Client: My target is a YceI family protein from Acidobacteriota: MKRAMLLLSLLALPVCASPTRYYVKPVYTSIRFSIVKWGVLKEEGIFRDFDGTLIYDPAHPEGSQIDVVAKTASLDTKNSARDQTVIGEDFLDAARYPTLEFHSTAVDHNFVTGNLTIHGTTRSVRFPVTSLGVHEIASIGKMAGFETTFTINRRDFGVLGSRWGAVPGVLSDNVELHITIGAITRP

The starting binder is a nanobody: QVQLVESGGGLVQAGGSLRLSCAASRSIADAYVVGWYRQAPGKQRELVADISFLGSIFYADSVKGRFTIARDNAKNTAYLQMNSLKPEDTAVYYCNAYSPFREEVDLWGQGTQVTVSS

Predicted starting complex, target first:
Amino acid sequence: MKRAMLLLSLLALPVCASPTRYYVKPVYTSIRFSIVKWGVLKEEGIFRDFDGTLIYDPAHPEGSQIDVVAKTASLDTKNSARDQTVIGEDFLDAARYPTLEFHSTAVDHNFVTGNLTIHGTTRSVRFPVTSLGVHEIASIGKMAGFETTFTINRRDFGVLGSRWGAVPGVLSDNVELHITIGAITRP
Amino acid sequence: QVQLVESGGGLVQAGGSLRLSCAASRSIADAYVVGWYRQAPGKQRELVADISFLGSIFYADSVKGRFTIARDNAKNTAYLQMNSLKPEDTAVYYCNAYSPFREEVDLWGQGTQVTVSS
């Protein structure tokens, strides 16, 4: 009798976690994209400058809030002439739209939904997210890891490319995003 | 250099209200999370509330529903409205501006005393 009640009590104890603020660390995080050129060439790039936080409880992810902002001009495809073209007015237009933003609206164990703003246009997107876990790391604090891969259509955000010539068939409409997030609590 | 100065503390009876202000000497960078911590004698400093540069707000369970945080970037000021105060809220309250992103910045005010009498 006493041992059975103790076992039921132990089953109730594991929910010790409460929501807390995690800070997205650039050194542990990657915001990558790829696009297909001429139907056969995968071109890749990253955004180097971004900031983000999340309010996260591993036990109750539905109460989580994810907010990320990236600087449009921090785009890096390892080709400075291409970088200038992509941040220019034919594509992302960093002079008018200096940031890309994501703000979650719903979170569950497997998916995140939120408002993605690119090129001044906001669209609701839903994508799968893999939690890599939450671990206490000496000298750093708690670290939460996440990864996702999902596809957007650049035309849904008005990112059409050149004003001249035939844009279709040169550059794919689909852009694949591959994002890994390392976020830490305050020590 | 940015300095943070708290004001609005004092003595209040239980059930009363106070509004804390945290003035920054210069613009708080867009990437800062601004928050309020408190420390009662003999206890560890604890987070009370914070607000991110993107407007997301966290409250400790002990103050949820009673305290409201806001930031006014035009005035370089953050506010903590404290309602329905309890003796357990008695502490020194510290303003903090924190950015871990590119280079860690962790700025603290000198604190303001809040005392709630029964």
């Amino acid at each position: 009798m006493k041992r059975a009640m103790l076992l039921l009590s132990l089953l109730a104890l594991p929910v010790c976690a409460s929501p807390t603020r995690y800070y997205v660390k650039p050194v542990y995080t990657s915001i990558r994209f790829s696009i297909v050129k001429w139907g056969v060439l995968k071109e890749e790039g990253i955004f180097r400058d971004f900031d983000g936080t999340l309010i996260y409880d591993p036990a109750h992810p539905e109460g989580s809030q994810i907010d990320v902002v990236a600087k449009t001009a921090s785009l890096d495809t390892k080709n400075s002439a291409r970088d200038q073209t992509v941040i220019g007015e034919d594509f992302l237009d960093a002079a008018r739209y200096p940031t890309l933003e994501f703000h979650s609206t719903a979170v569950d164990h497997n998916f995140v939904t939120g408002n993605l703003t690119i090129h001044g246009t906001t669209r609701s997107v839903r994508f799968p997210v893999t939690s890599l876990g939450v671990h206490e790391i000496a000298s750093i604090g708690k670290m939460a890891g996440f990864e996702t891969t999902f596809t957007i259509n650049r035309r849904d955000f008005g990112v059409l490319g050149s004003r001249w010539g035939a844009v279709p068939g040169v550059l794919s409409d689909n852009v694949e995003l591959h994002i890994t997030i390392g976020a830490i609590t305050r020590p | 250099q940015v300095q943070l100065v708290e004001s609005g503390g004092g003595l209040v009876q239980a059930g009363g209200s106070l509004r804390l202000s945290c003035a920054a000497s210069r613009s708080i960078a867009d990437a800062y999370v601004v928050g309020w911590y408190r420390q009662a004698p003999g206890k560890q400093r604890e987070l009370v509330a914070d607000i991110s540069f993107l407007g997301s707000i966290f409250y400790a369970d002990s103050v949820k529903g009673r305290f409201t945080i806001a930031r006014d970037n035009a005035k370089n000021t953050a506010y903590l409205q404290m309602n329905s105060l309890k003796p357990e809220d008695t502490a020194v309250y510290y303003c903090n501006a924190y950015s871990p992103f590119r280079e860690e910045v962790d700025l603290w005010g000198q604190g303001t005393q809040v005392t709630v009498s029964s």

Where does it sit?

Consultant: On a face built mostly of strands, where target Arg21, Asp51 and Asp67 lie among Tyr23, Ile55 and Val69. All structures and outcomes here are computed, not measured. Numbering is sequential along each chain, not an antibody scheme.

Client: What about D50T, S56N and R102K? In CDR2, Asp50 forms a salt bridge with target Arg21, while Ser56 hydrogen-bonds to it and touches Gln65. CDR3's Arg102 pairs with target Asp51, near Lys71.

Consultant: Computed binding drops sharply, leaving no reliable pose. Losing the charge pair with Arg21 may matter, but no replacement is isolated.

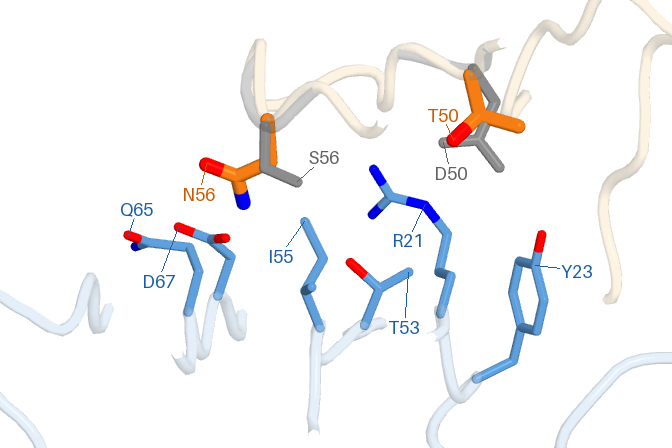
S56N and D50T near target Arg21 and Gln65, with old side chains gray, new ones orange and target residues blue. These views use one predicted model apiece and draw its polar contacts as dashes; a bond that most other predictions lack is treated as absent in the text.

Client: And A31H, P100F and F101I? CDR1's Ala31 touches target Asp51. In CDR3, Pro100 meets target Tyr23 and Lys25, and Phe101 covers Tyr23, Val24, Asp51 and Gly52.

Consultant: Predicted binding is essentially unchanged, so the start remains the working design. Phe100 reaches target Tyr23, Val24 and Pro26; Ile101 meets Asp51 and Lys71, which His31 only grazes. Gains and losses may cancel.

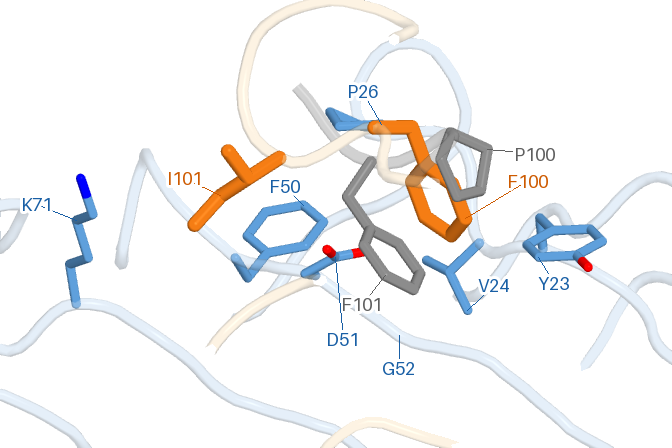
F101I and P100F near target Tyr23, Pro26 and Asp51.

Client: How about D50N, I51A and F53M in CDR2? Asp50 pairs with target Arg21, Ile51 brushes it, and Phe53 rests against target Asp51 and Val69.

Consultant: This is a far poorer predicted binder, with no dependable placement. Asparagine keeps aspartate's shape without its charge, again suggesting the salt bridge matters, though the other replacements could contribute.

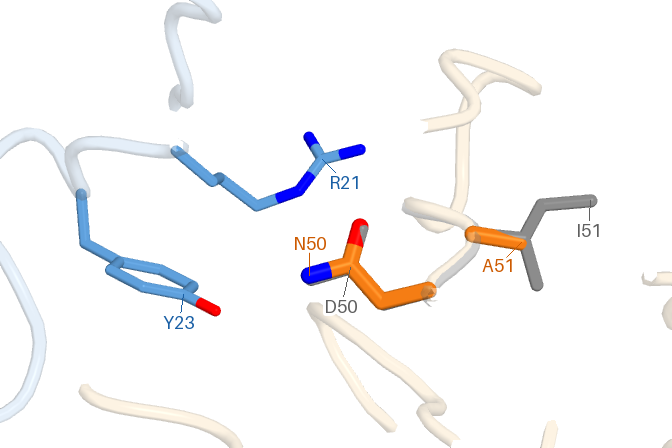
D50N and I51A beside target Arg21 and Tyr23.

Client: What does Y98F do alone? CDR3's Tyr98 lies against target Tyr23 and Arg186.

Consultant: It is expected to hurt badly, and no convincing pose emerges. Only a hydroxyl is removed, and the contacts don't explain the loss.

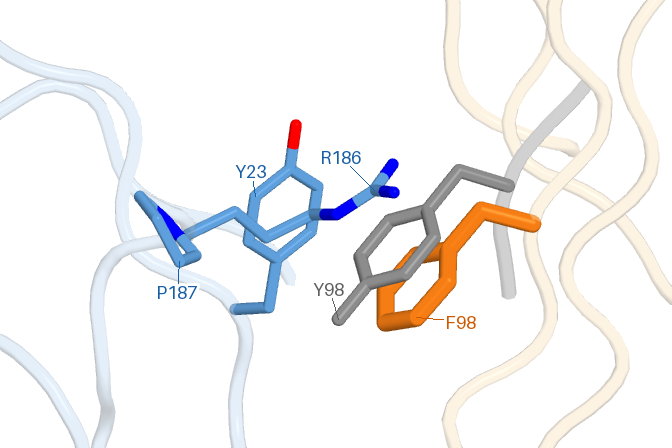
Y98F near target Tyr23, Arg186 and Pro187.

Client: And S52E with F58W in CDR2? Ser52 skims target Arg21 and Thr53; Phe58 contacts target Pro19 and Ile55.

Consultant: The pair is computed to be strongly unfavorable, and its placement is uncertain. Glutamate might repel nearby target Asp67, or tryptophan might be too bulky.

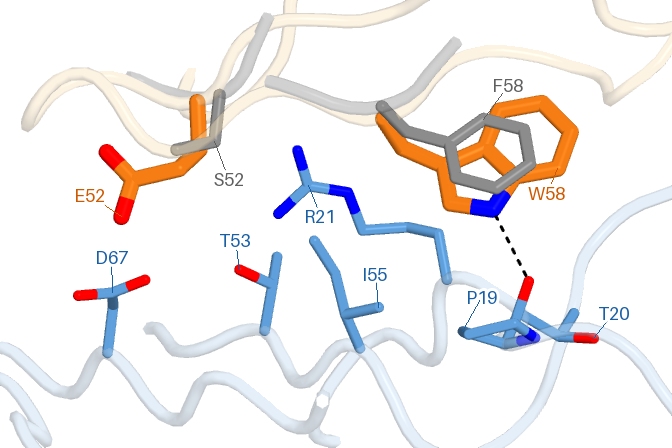
F58W and S52E near target Arg21, Ile55 and Asp67.

Client: What about Y32F, Y98F and P100N? CDR1's Tyr32 has no lasting contact, Tyr98 meets target Tyr23 and Arg186, and Pro100 touches target Tyr23 and bonds through backbone to Lys25.

Consultant: Computed binding goes up, and this becomes the working design. Phe32 lies across target Asp51, Gly52, Thr53 and Val69. Asn100 hydrogen-bonds with target Val24 and Asp51 and touches Pro26, while Phe98 keeps tyrosine's partners. Binder Asp50 also gains a hydrogen bond to target Tyr23. The new packing and polar bonds plausibly help together, and Y98F's effect apparently depends on its surroundings.

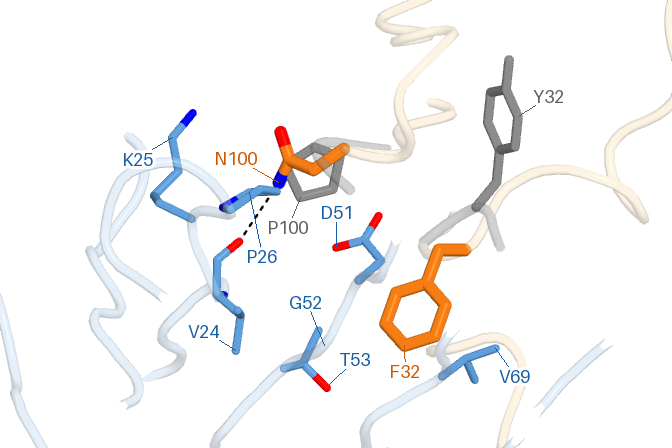
P100N and Y32F near target Val24, Asp51 and Val69.

Client: How does S52T fare? Ser52 still only skims target Arg21 and Thr53.

Consultant: The design is predicted to bind more weakly. Thr52 contacts target Thr53 and hydrogen-bonds to Asp67, so the contacts don't explain the decline.

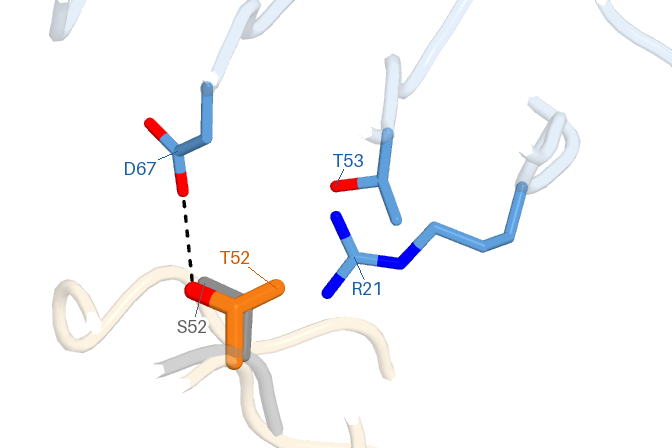
S52T among target Arg21, Thr53 and Asp67.

Client: And F58V, S99D and D106G? Phe58 now covers target Thr20, Arg21 and Ile55. In CDR3, Ser99 grazes target Asp51, and Asp106 pairs with target Arg186.

Consultant: Computed binding goes down. The pose shifts, Val58 misses target Thr20, Gly106 loses the salt bridge, and Asp99 brings negative charge beside target Asp51. Repulsion and reduced packing are plausible causes.

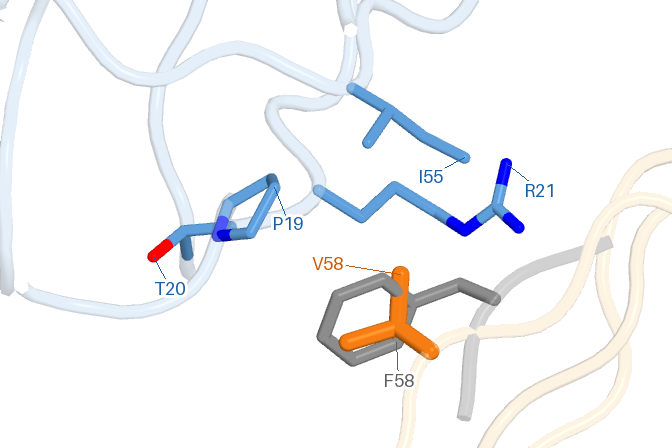
F58V near target Thr20, Arg21 and Ile55.

Client: What of D50L with I51D? Asp50 engages target Arg21 and Tyr23, while Ile51 hardly reaches Arg21.

Consultant: They are expected to hurt greatly, and no trustworthy pose results. An acid one position along apparently cannot stand in for Asp50, and losing isoleucine may also disturb the nanobody's core.

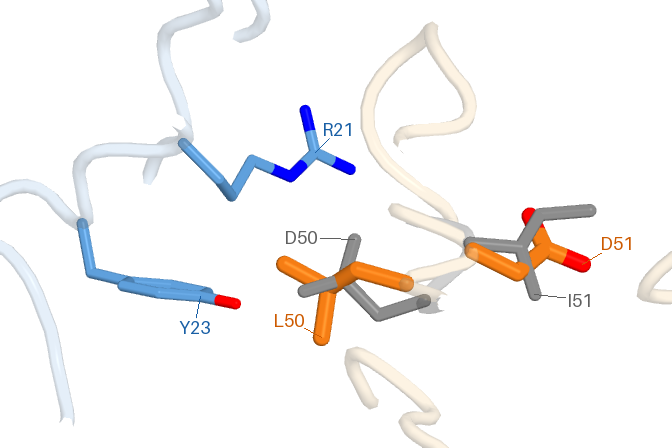
D50L and I51D beside target Arg21 and Tyr23.

Client: And N96S with E104G in CDR3? Asn96 hydrogen-bonds to target Arg186; Glu104 has no stable partner on the target.

Consultant: This design is predicted to bind more tightly, and both replacements carry forward. Neither new residue holds a target contact. Binder Phe98 moves from target Arg186 to Pro187, and binder Asp106 loses its salt bridge. The contacts leave the gain unexplained, though the loop may settle more easily.

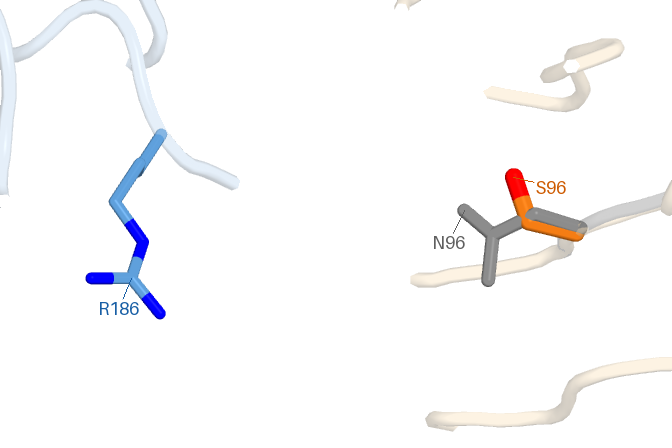
N96S near target Arg186.

Client: What about F53L? Binder Phe53 now just brushes target Glu101.

Consultant: It is computed to be favorable and joins the working design. Leu53 only grazes target Val69, so a smaller side chain may simply fit this edge better.

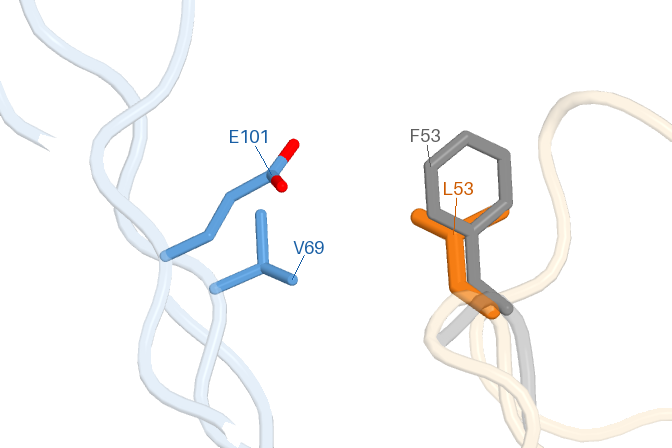
F53L near target Val69 and Glu101.

Client: How about S52N, S56Q and N100M? Ser52 now hydrogen-bonds to target Asp67, Ser56 to Arg21 and Asp67, and Asn100 to Val24 and Asp51.

Consultant: That gives a poorer predicted binder. Asn52 bonds to target Thr53 and Asp67, and Gln56 to Arg21, but Ser56's backbone bonds disappear. Met100 leans on target Lys25 and Pro26, keeping the backbone bond to Asp51. Its side chain cannot replace asparagine's hydrogen bonds, which may be part of the cost.

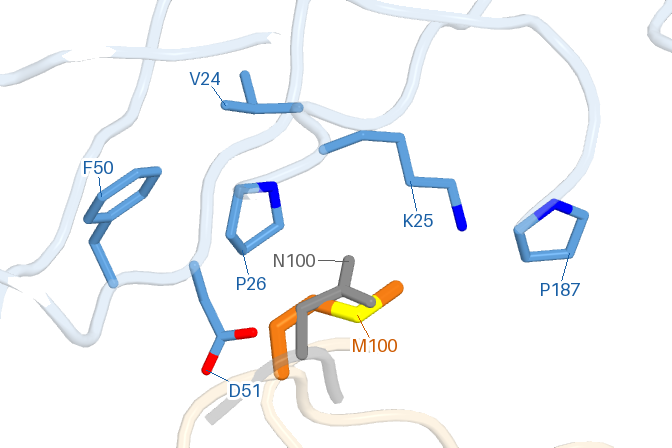
N100M near target Val24, Pro26 and Asp51.

Client: And L53R, S56Q and N100K? Leu53 grazes target Val69, Ser56 bonds to Arg21 and Asp67, and Asn100 to Val24 and Asp51.

Consultant: Computed binding falls steeply. Gln56 adds contacts, including target Thr53 and Gln65, but Arg53 finds no steady partner. Lys100 loses the bond to target Val24 and approaches Lys25, where like charges probably repel.

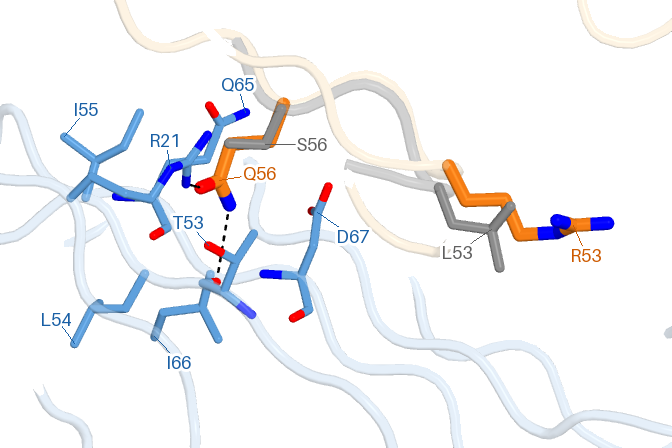
S56Q and L53R near target Arg21, Gln65 and Asp67.

Client: What about F32L, N100P and V105P? Phe32 spans target Asp51, Gly52, Thr53, Asp67 and Val69. Asn100 bonds to target Val24 and Asp51, and CDR3's Val105 makes no lasting contact.

Consultant: Together they are computed to be unfavorable. Leu32 reaches only target Asp51 and Gly52, Pro100 scarcely meets Asp51, and Pro105 stays unengaged. Leucine covers less surface and proline cannot donate hydrogen bonds; both may contribute.

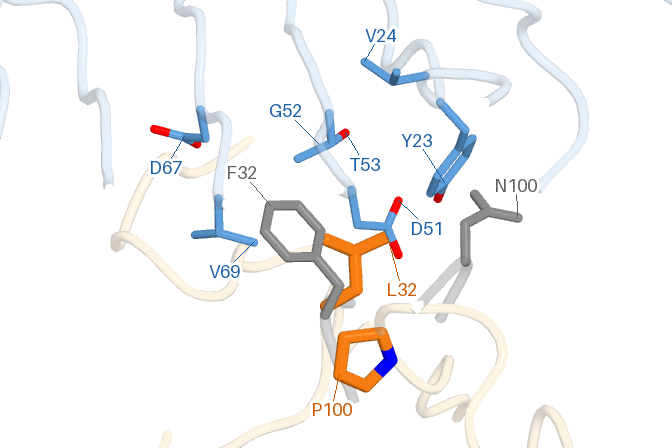
F32L and N100P near target Val24, Asp51 and Val69.

Client: And S52R, F58L and F98Y? Ser52 bonds to target Asp67, Phe58 covers Thr20, Arg21 and Ile55, and Phe98 touches Pro187.

Consultant: This design is predicted to bind far more weakly, without a credible pose. Arginine could crowd its position and repel target Arg21, but the replacements' effects can't be separated.

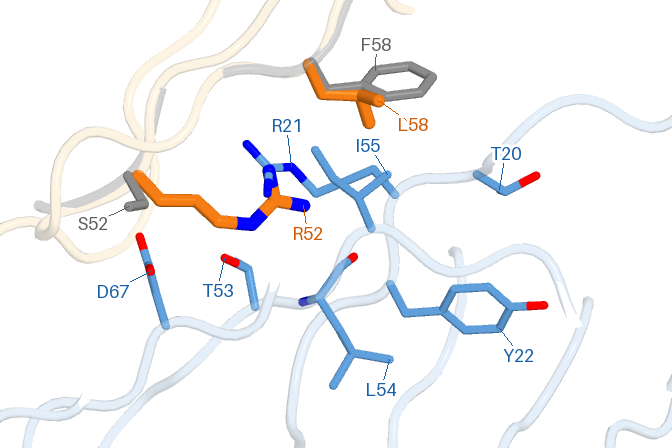
F58L and S52R near target Arg21, Ile55 and Asp67.

Client: Which design comes out best overall?

Consultant: The one carrying Y32F, F53L, N96S, Y98F, P100N and E104G. It is a far better predicted binder than the start, with a confidently modelled interface: QVQLVESGGGLVQAGGSLRLSCAASRSIADAFVVGWYRQAPGKQRELVADISLLGSIFYADSVKGRFTIARDNAKNTAYLQMNSLKPEDTAVYYCSAFSNFREGVDLWGQGTQVTVSS

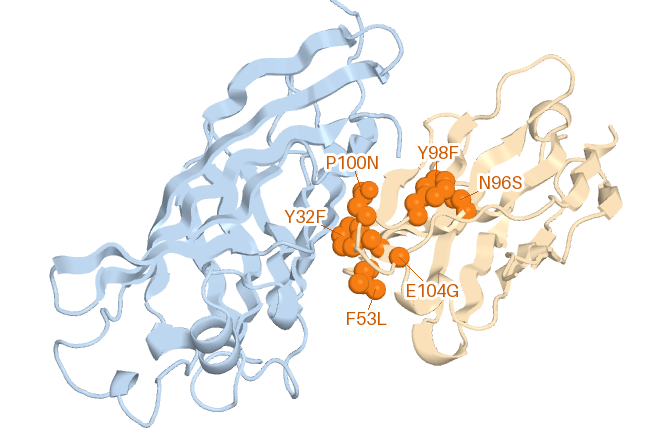
The whole final complex, with the target pale blue, the binder pale orange and side chains that differ from the start as orange spheres.

Client: So what does this target want from a binder?

Consultant: The predictions favor an acid at binder position 50, facing target Arg21 and Tyr23, and small polar serines at 52 and 56, bonding to target Asp67 and Arg21. They favor phenylalanine at 32, over the strands around target Gly52 and Val69, and at 58, against target Ile55. Asparagine at 100 supplies hydrogen bonds to target Val24 and Asp51. Binder Leu54 and Phe101 add hydrophobic packing, and leucine is preferred to phenylalanine at 53.

Most of these preferences are inferred from combined replacements. With that caution, the predictions argue against removing the charge at binder position 50, enlarging 52 or 56, shrinking 32 or 58, or placing like charges beside target Asp51 or Lys25.